How can a small protein grip a surface where acidic and polar side chains lie among aromatic rings, prolines and backbone groups? Covering nonpolar atoms pays, but polar groups stripped of water need new partners. The target here is a glyoxalase-like domain-containing protein from Actinomycetes, and the binder has 63 residues.

Target sequence: MHRSRLFGMLVDTPATEAGAAVSFWTAALGGSARQDPDEPEYTRVADVVPGVAVVVQAVDDRPRIHLDIETDDVEAETARLLGFGAQLVEDRGGHRILRAPGGHLVCVVPVQSSPELFAGDSRVWS

Starting binder: DDLDEESKKYGSKNGFSRFAKLDGKYYMAPSFAGFASDEWYEVDEEFFYKILKNNYPKFLKEQ

All structures and outcomes come from computer modelling, and none is measured. Every mutation is in the binder, and each design is built on and compared with the running best, initially the starting binder.

## Design 1: Two tyrosines

What follows from changing tyrosine 41 to phenylalanine and tyrosine 56 to serine?

Prediction: Computed binding goes down. In the starting binder, these loop residues rest against the target, Tyr41 on Ser114 and Pro115, and Tyr56 on Pro110. The variant has no reliable placement. Aromatic rings stack well on prolines, so losing ring 56 may matter, though the missing hydroxyl at 41 could too.

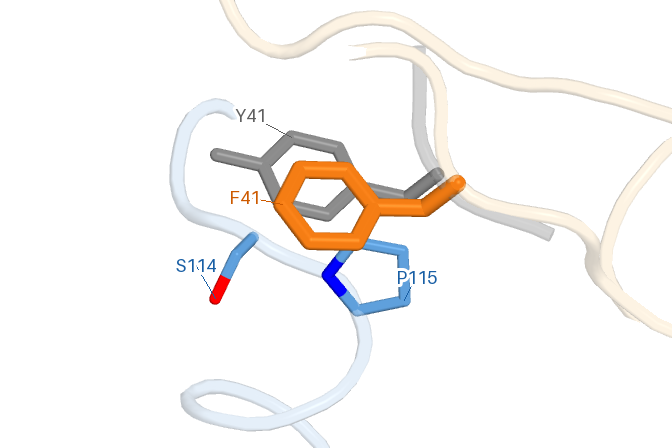
Tyrosine 41 to phenylalanine beside target Ser114 and Pro115, with the old side chain gray, the new orange and target residues blue. The close-ups each come from a single predicted structure, whose polar contacts are dashed; the text follows the consensus of the predictions, so the two can differ.

## Design 2: A hydroxyl and a longer amide

How does the binder fare with phenylalanine 48 to tyrosine and asparagine 54 to glutamine?

Prediction: It is predicted to bind worse. Both sit in helix 2, where Phe48 has no consistent target contact and Asn54 hydrogen-bonds to the target's Asp72 backbone and Asp73. The new pose is uncertain, but a longer amide might overshoot those partners.

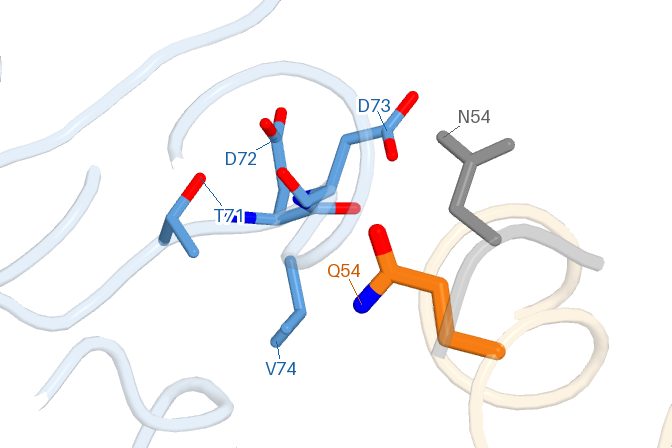
Asparagine 54 to glutamine, overlaid on the earlier pose, near target Asp72 and Asp73.

## Design 3: A strand and a loop

What about proline 30 to glycine with tyrosine 56 to glutamate?

Prediction: The pair is expected to hurt. Binder Pro30, in strand 2, lies against target Gln112 and Ser113. Glycine may loosen that strand, while glutamate offers target Pro110 no ring. Without a dependable pose, neither explanation can be singled out.

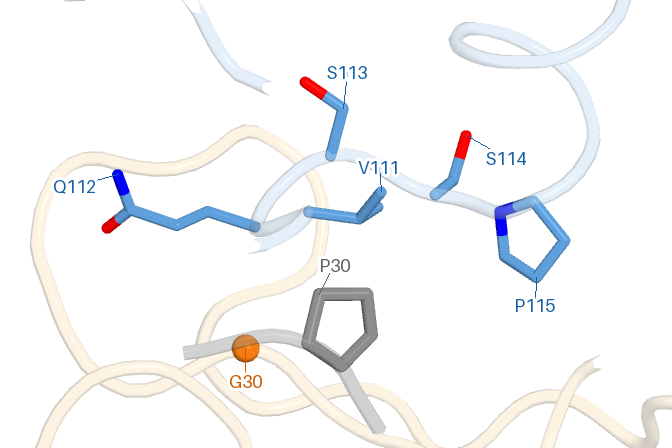
Proline 30 to glycine beside target Val111 through Pro115.

## Design 4: Neighboring asparagines

What happens with asparagine 54 to glutamine and asparagine 55 to phenylalanine?

Prediction: The modelled interface deteriorates sharply. Binder Asn55 normally touches target Pro110 and hydrogen-bonds to the backbone of Thr71 and Val74. Phenylalanine's side chain cannot make those bonds, which may explain a larger loss than in design 2, although the model cannot place this variant.

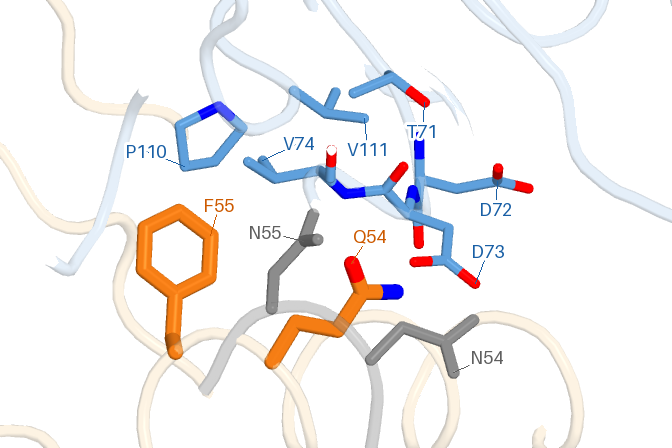
Asparagine 54 to glutamine and asparagine 55 to phenylalanine, overlaid on the earlier pose, near target Thr71 through Val74 and Pro110.

## Design 5: Ring to branch

Does phenylalanine 32 to leucine make a difference?

Prediction: It is predicted to be neutral, and is not kept. The loop's ring meets target Phe7, Val55 and Gln112, whereas leucine only grazes Phe7, Arg44 and Gln112. Binder Ala33 leaves target Tyr42, but binder Phe16 gains contact with target His95, Val109 and Gln112, perhaps compensating.

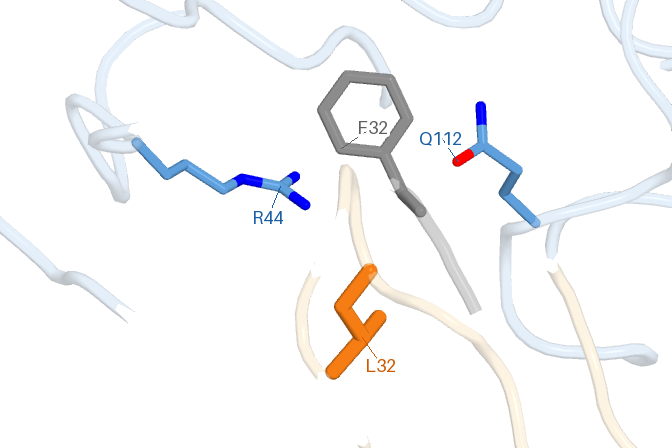
Phenylalanine 32 to leucine near target Arg44 and Gln112, with the old binder overlaid on the new pose.

## Design 6: Long polar side chains

What comes of alanine 33 to glutamine and tyrosine 56 to arginine?

Prediction: Computed binding falls. The original loop residues touch target Tyr42 and Pro110, respectively, and the variant finds no convincing pose. Again, losing ring 56 accompanies a decline, but always alongside another mutation.

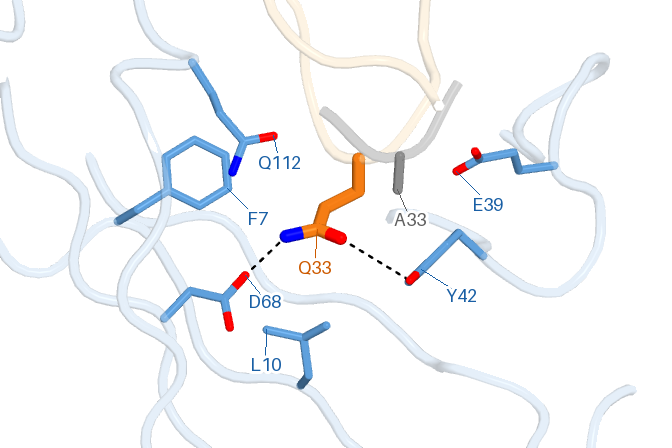
Alanine 33 to glutamine near target Phe7, Glu39 and Tyr42.

## Design 7: Proline and methionine

What is the effect of glycine 15 to proline and phenylalanine 47 to methionine?

Prediction: The modelled interface improves, making this the running best. In helix 2, Met47 meets target Pro115, whereas Phe47 met Phe118. Binder Pro15 brushes target Glu39, where glycine had no stable contact, and may stiffen its loop. Binder Phe16 gains target Val109 and Gln112, while binder Met28 leaves Val111. Either mutation could be responsible.

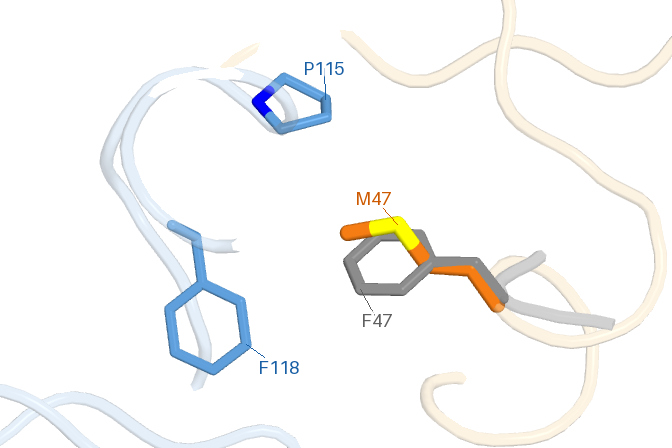
Phenylalanine 47 to methionine near target Pro115 and Phe118.

## Design 8: A loop glycine

How does glycine 34 to isoleucine fare alone?

Prediction: It is predicted to be deleterious. Glycine skims target Arg34, Asp36 and Arg44, while isoleucine contacts Tyr42 and bonds through its backbone to Asp36. However, binder Phe16, Pro30 and Phe32 lose target Val109, Ser114 and Tyr42, respectively, which may outweigh the local gain.

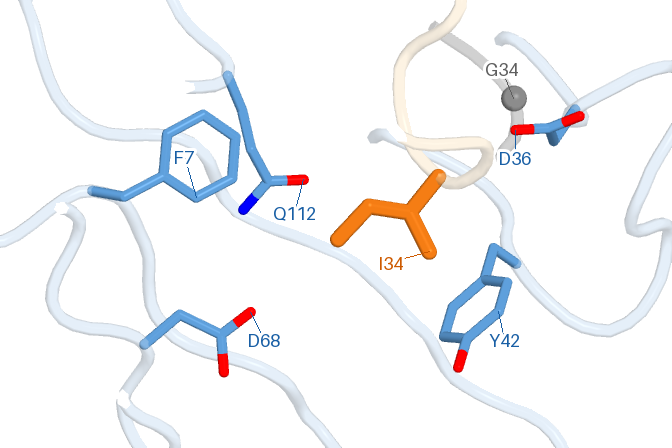
Glycine 34 to isoleucine near target Asp36 and Tyr42, with the old binder overlaid on the new pose.

## Design 9: More polarity

What results from tyrosine 41 to histidine and isoleucine 51 to glutamine?

Prediction: This design is predicted to bind far worse. In the running best, Tyr41 covers target Ser114 through Glu116, and Ile51 in helix 2 leans on target Asp72. Both replacements are more polar and may weaken packing, though no trustworthy pose shows how.

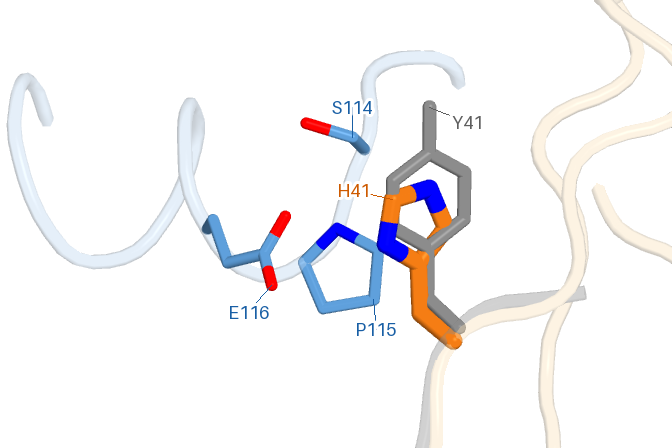
Tyrosine 41 to histidine beside target Ser114, Pro115 and Glu116.

## Design 10: Moving a ring

What if we combine alanine 33 to phenylalanine, phenylalanine 35 to valine and methionine 47 to glutamine?

Prediction: Computed binding drops. Position 33 trades target Asp36 for Phe7, Tyr42 and a backbone hydrogen bond to Arg44. But positions 35 and 47 now hardly reach their respective target partners, Arg44 and Pro115, and binder Phe32 loses Tyr42. The added ring apparently cannot offset these losses.

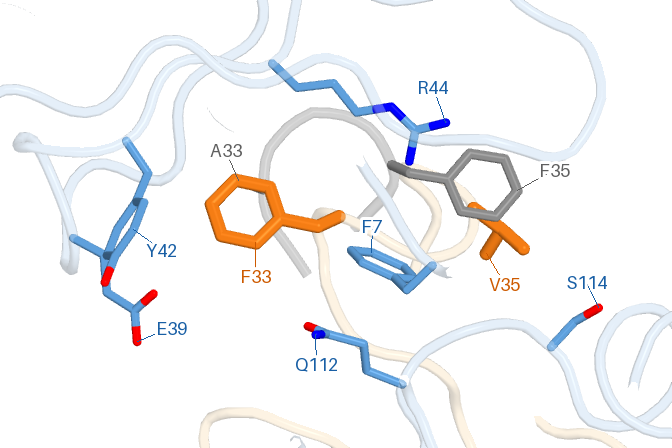
Alanine 33 to phenylalanine and phenylalanine 35 to valine near target Phe7, Tyr42 and Arg44, with the old binder overlaid on the new pose.

## Design 11: An acid and an aromatic

Where do proline 15 to glutamate and asparagine 54 to phenylalanine lead?

Prediction: They are expected to hurt badly. The pose is unresolved, but glutamate could repel target Glu39, which proline just brushes. Phenylalanine also removes the amide that bonds to target Asp72 and Asp73.

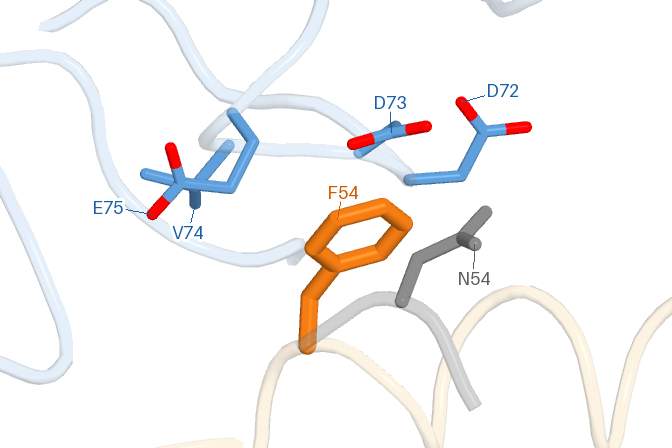
Asparagine 54 to phenylalanine, overlaid on the earlier pose, near target Asp72 through Glu75.

## Design 12: Three separate sites

What do phenylalanine 16 to alanine, valine 43 to isoleucine and asparagine 54 to threonine do together?

Prediction: Computed binding goes down steeply. Alanine removes a ring touching target His95, Val109, Pro110 and Gln112. Isoleucine adds bulk beside target Pro115, and threonine may fall short of Asp72 and Asp73. With no credible pose, the causes remain entangled.

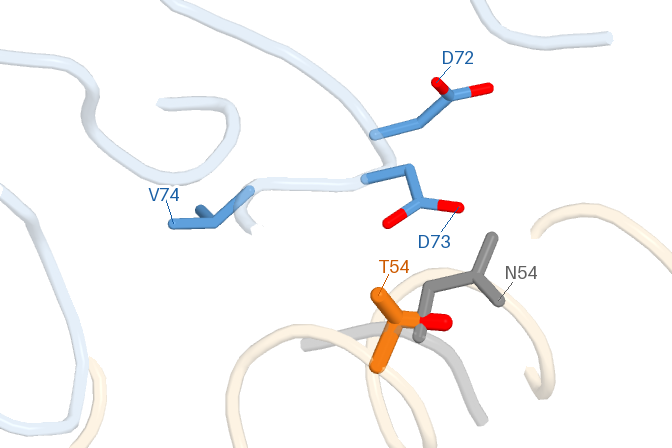
Asparagine 54 to threonine near target Asp72, Asp73 and Val74.

## Design 13: A strand methionine

How much does methionine 28 to leucine matter?

Prediction: It is predicted to be strongly deleterious. Both side chains reach from strand 2 to target Pro115, so the contacts do not explain the result. Leucine's branching may fit less well than flexible methionine.

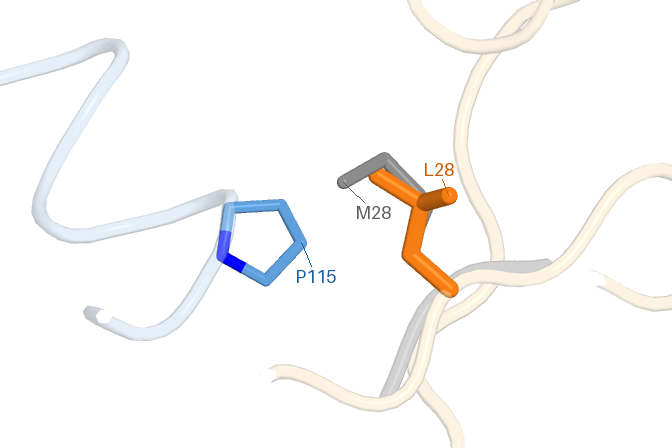
Methionine 28 to leucine beside target Pro115.

## Design 14: Two isoleucines and a charge reversal

What follows from serine 17 to isoleucine, glycine 34 to isoleucine and lysine 58 to glutamate?

Prediction: Computed binding goes up, and this becomes the running best. Binder Ile34 now contacts target Arg34 through Asp36 and Tyr42. Binder Phe35 also reaches Tyr42, and the backbones of both bond to target Arg44. Binder Phe32 trades target Phe7 and Tyr42 for Glu39.

In strand 1, Ile17 gives up serine's hydrogen bond to the target Val111 backbone and only grazes Val111 and Ser113. Position 58, in helix 3, has no lasting target contact before or after. Since Ile34 alone is unfavorable in design 8, one or both companions evidently matter, perhaps by letting its loop settle differently.

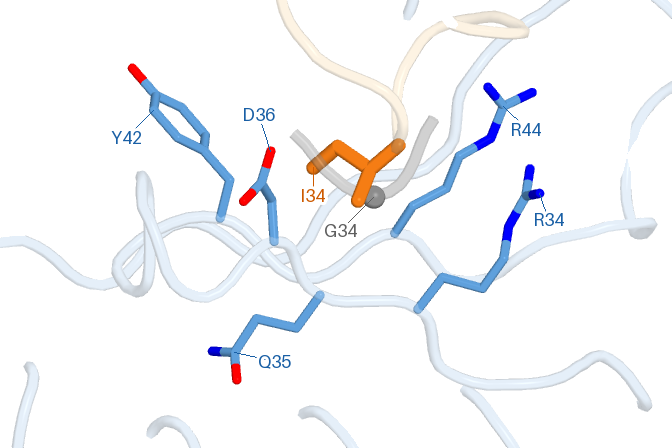
Glycine 34 to isoleucine among target Arg34, Gln35, Asp36, Tyr42 and Arg44.

## Design 15: Ring to amide

What does phenylalanine 16 to asparagine do?

Prediction: It is predicted to be beneficial and joins the running best. The loop's ring touches target Val109, Pro110 and Gln112. Asparagine keeps the last two and hydrogen-bonds to the Pro110 backbone and Gln112, so this spot seems to reward polar pairing. Binder Ile34 also shifts from target Gln35 and Asp36 toward Thr43 and Arg44.

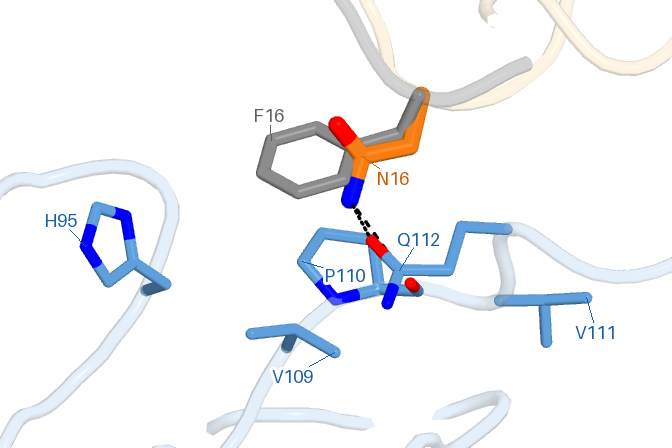
Phenylalanine 16 to asparagine near target Val109, Pro110 and Gln112.

## Design 16: Two prolines

How does the binder respond to tyrosine 41 to proline and tyrosine 56 to proline?

Prediction: It is predicted to bind much worse and cannot be placed reliably. The aromatic rings against target Pro115 and Pro110 are gone, and proline may also distort both loops.

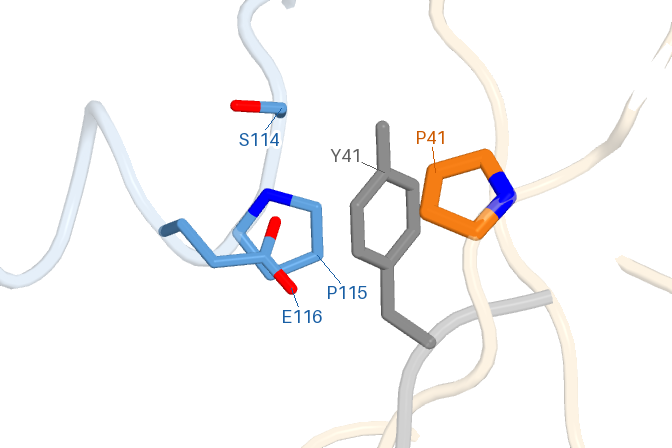
Tyrosine 41 to proline beside target Ser114, Pro115 and Glu116.

## Design 17: A longer side chain

What happens with valine 43 to methionine?

Prediction: The modelled interface deteriorates greatly. Both side chains touch target Pro115. Binder Phe32 gains target Phe7 and Gln112, and binder Met47 gains Ala119, but binder Asn16 loses both hydrogen bonds. The extra bulk may push the binder out of register.

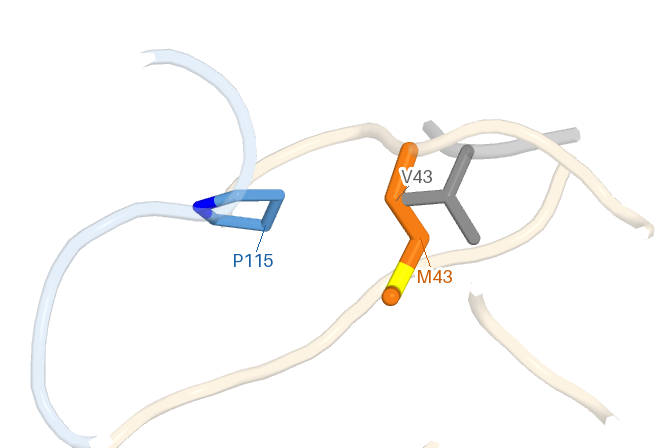
Valine 43 to methionine beside target Pro115.

## What the predictions favor

Design 15 is best overall, with a confidently modelled interface and far better predicted binding than the start. It carries Pro15, Asn16, Ile17, Ile34, Met47 and Glu58.

Final binder: DDLDEESKKYGSKNPNIRFAKLDGKYYMAPSFAIFASDEWYEVDEEMFYKILKNNYPEFLKEQ

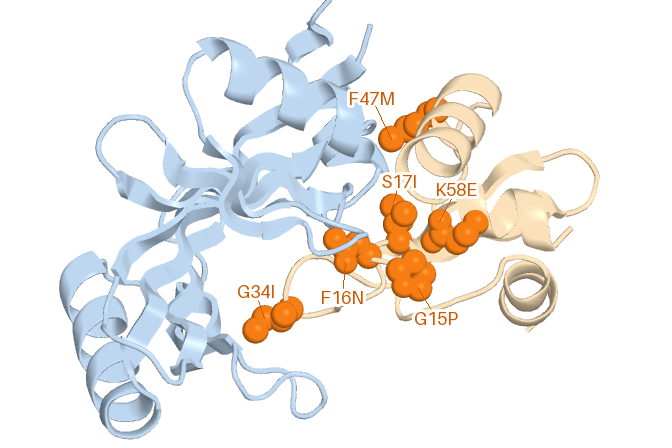
The final complex, with the target pale blue, the binder pale orange and side chains that differ from the start as orange spheres.

Around target Pro115, the predictions favor a closely fitted, largely nonpolar cluster of binder Ile17, Met28, Tyr41, Val43 and Met47. Avoid leucine at 28 and methionine at 43, each costly alone.

At target Pro110 and Gln112, they favor a short amide, binder Asn16. Binder Asn54 and Asn55 likewise supply hydrogen bonds to target Thr71 through Val74, supported by Lys50 and Ile51 against Asp72, while binder Tyr56 covers Pro110. Replacing Tyr41, Asn54, Asn55 or Tyr56 is consistently unfavorable, though each is tested only in combination.

At target Tyr42 and Arg44, they favor hydrophobic side chains at binder positions 34 and 35, with backbones free to hydrogen-bond. Avoid introducing Ile34 in isolation, since its predicted benefit appears only alongside Ile17 and Glu58.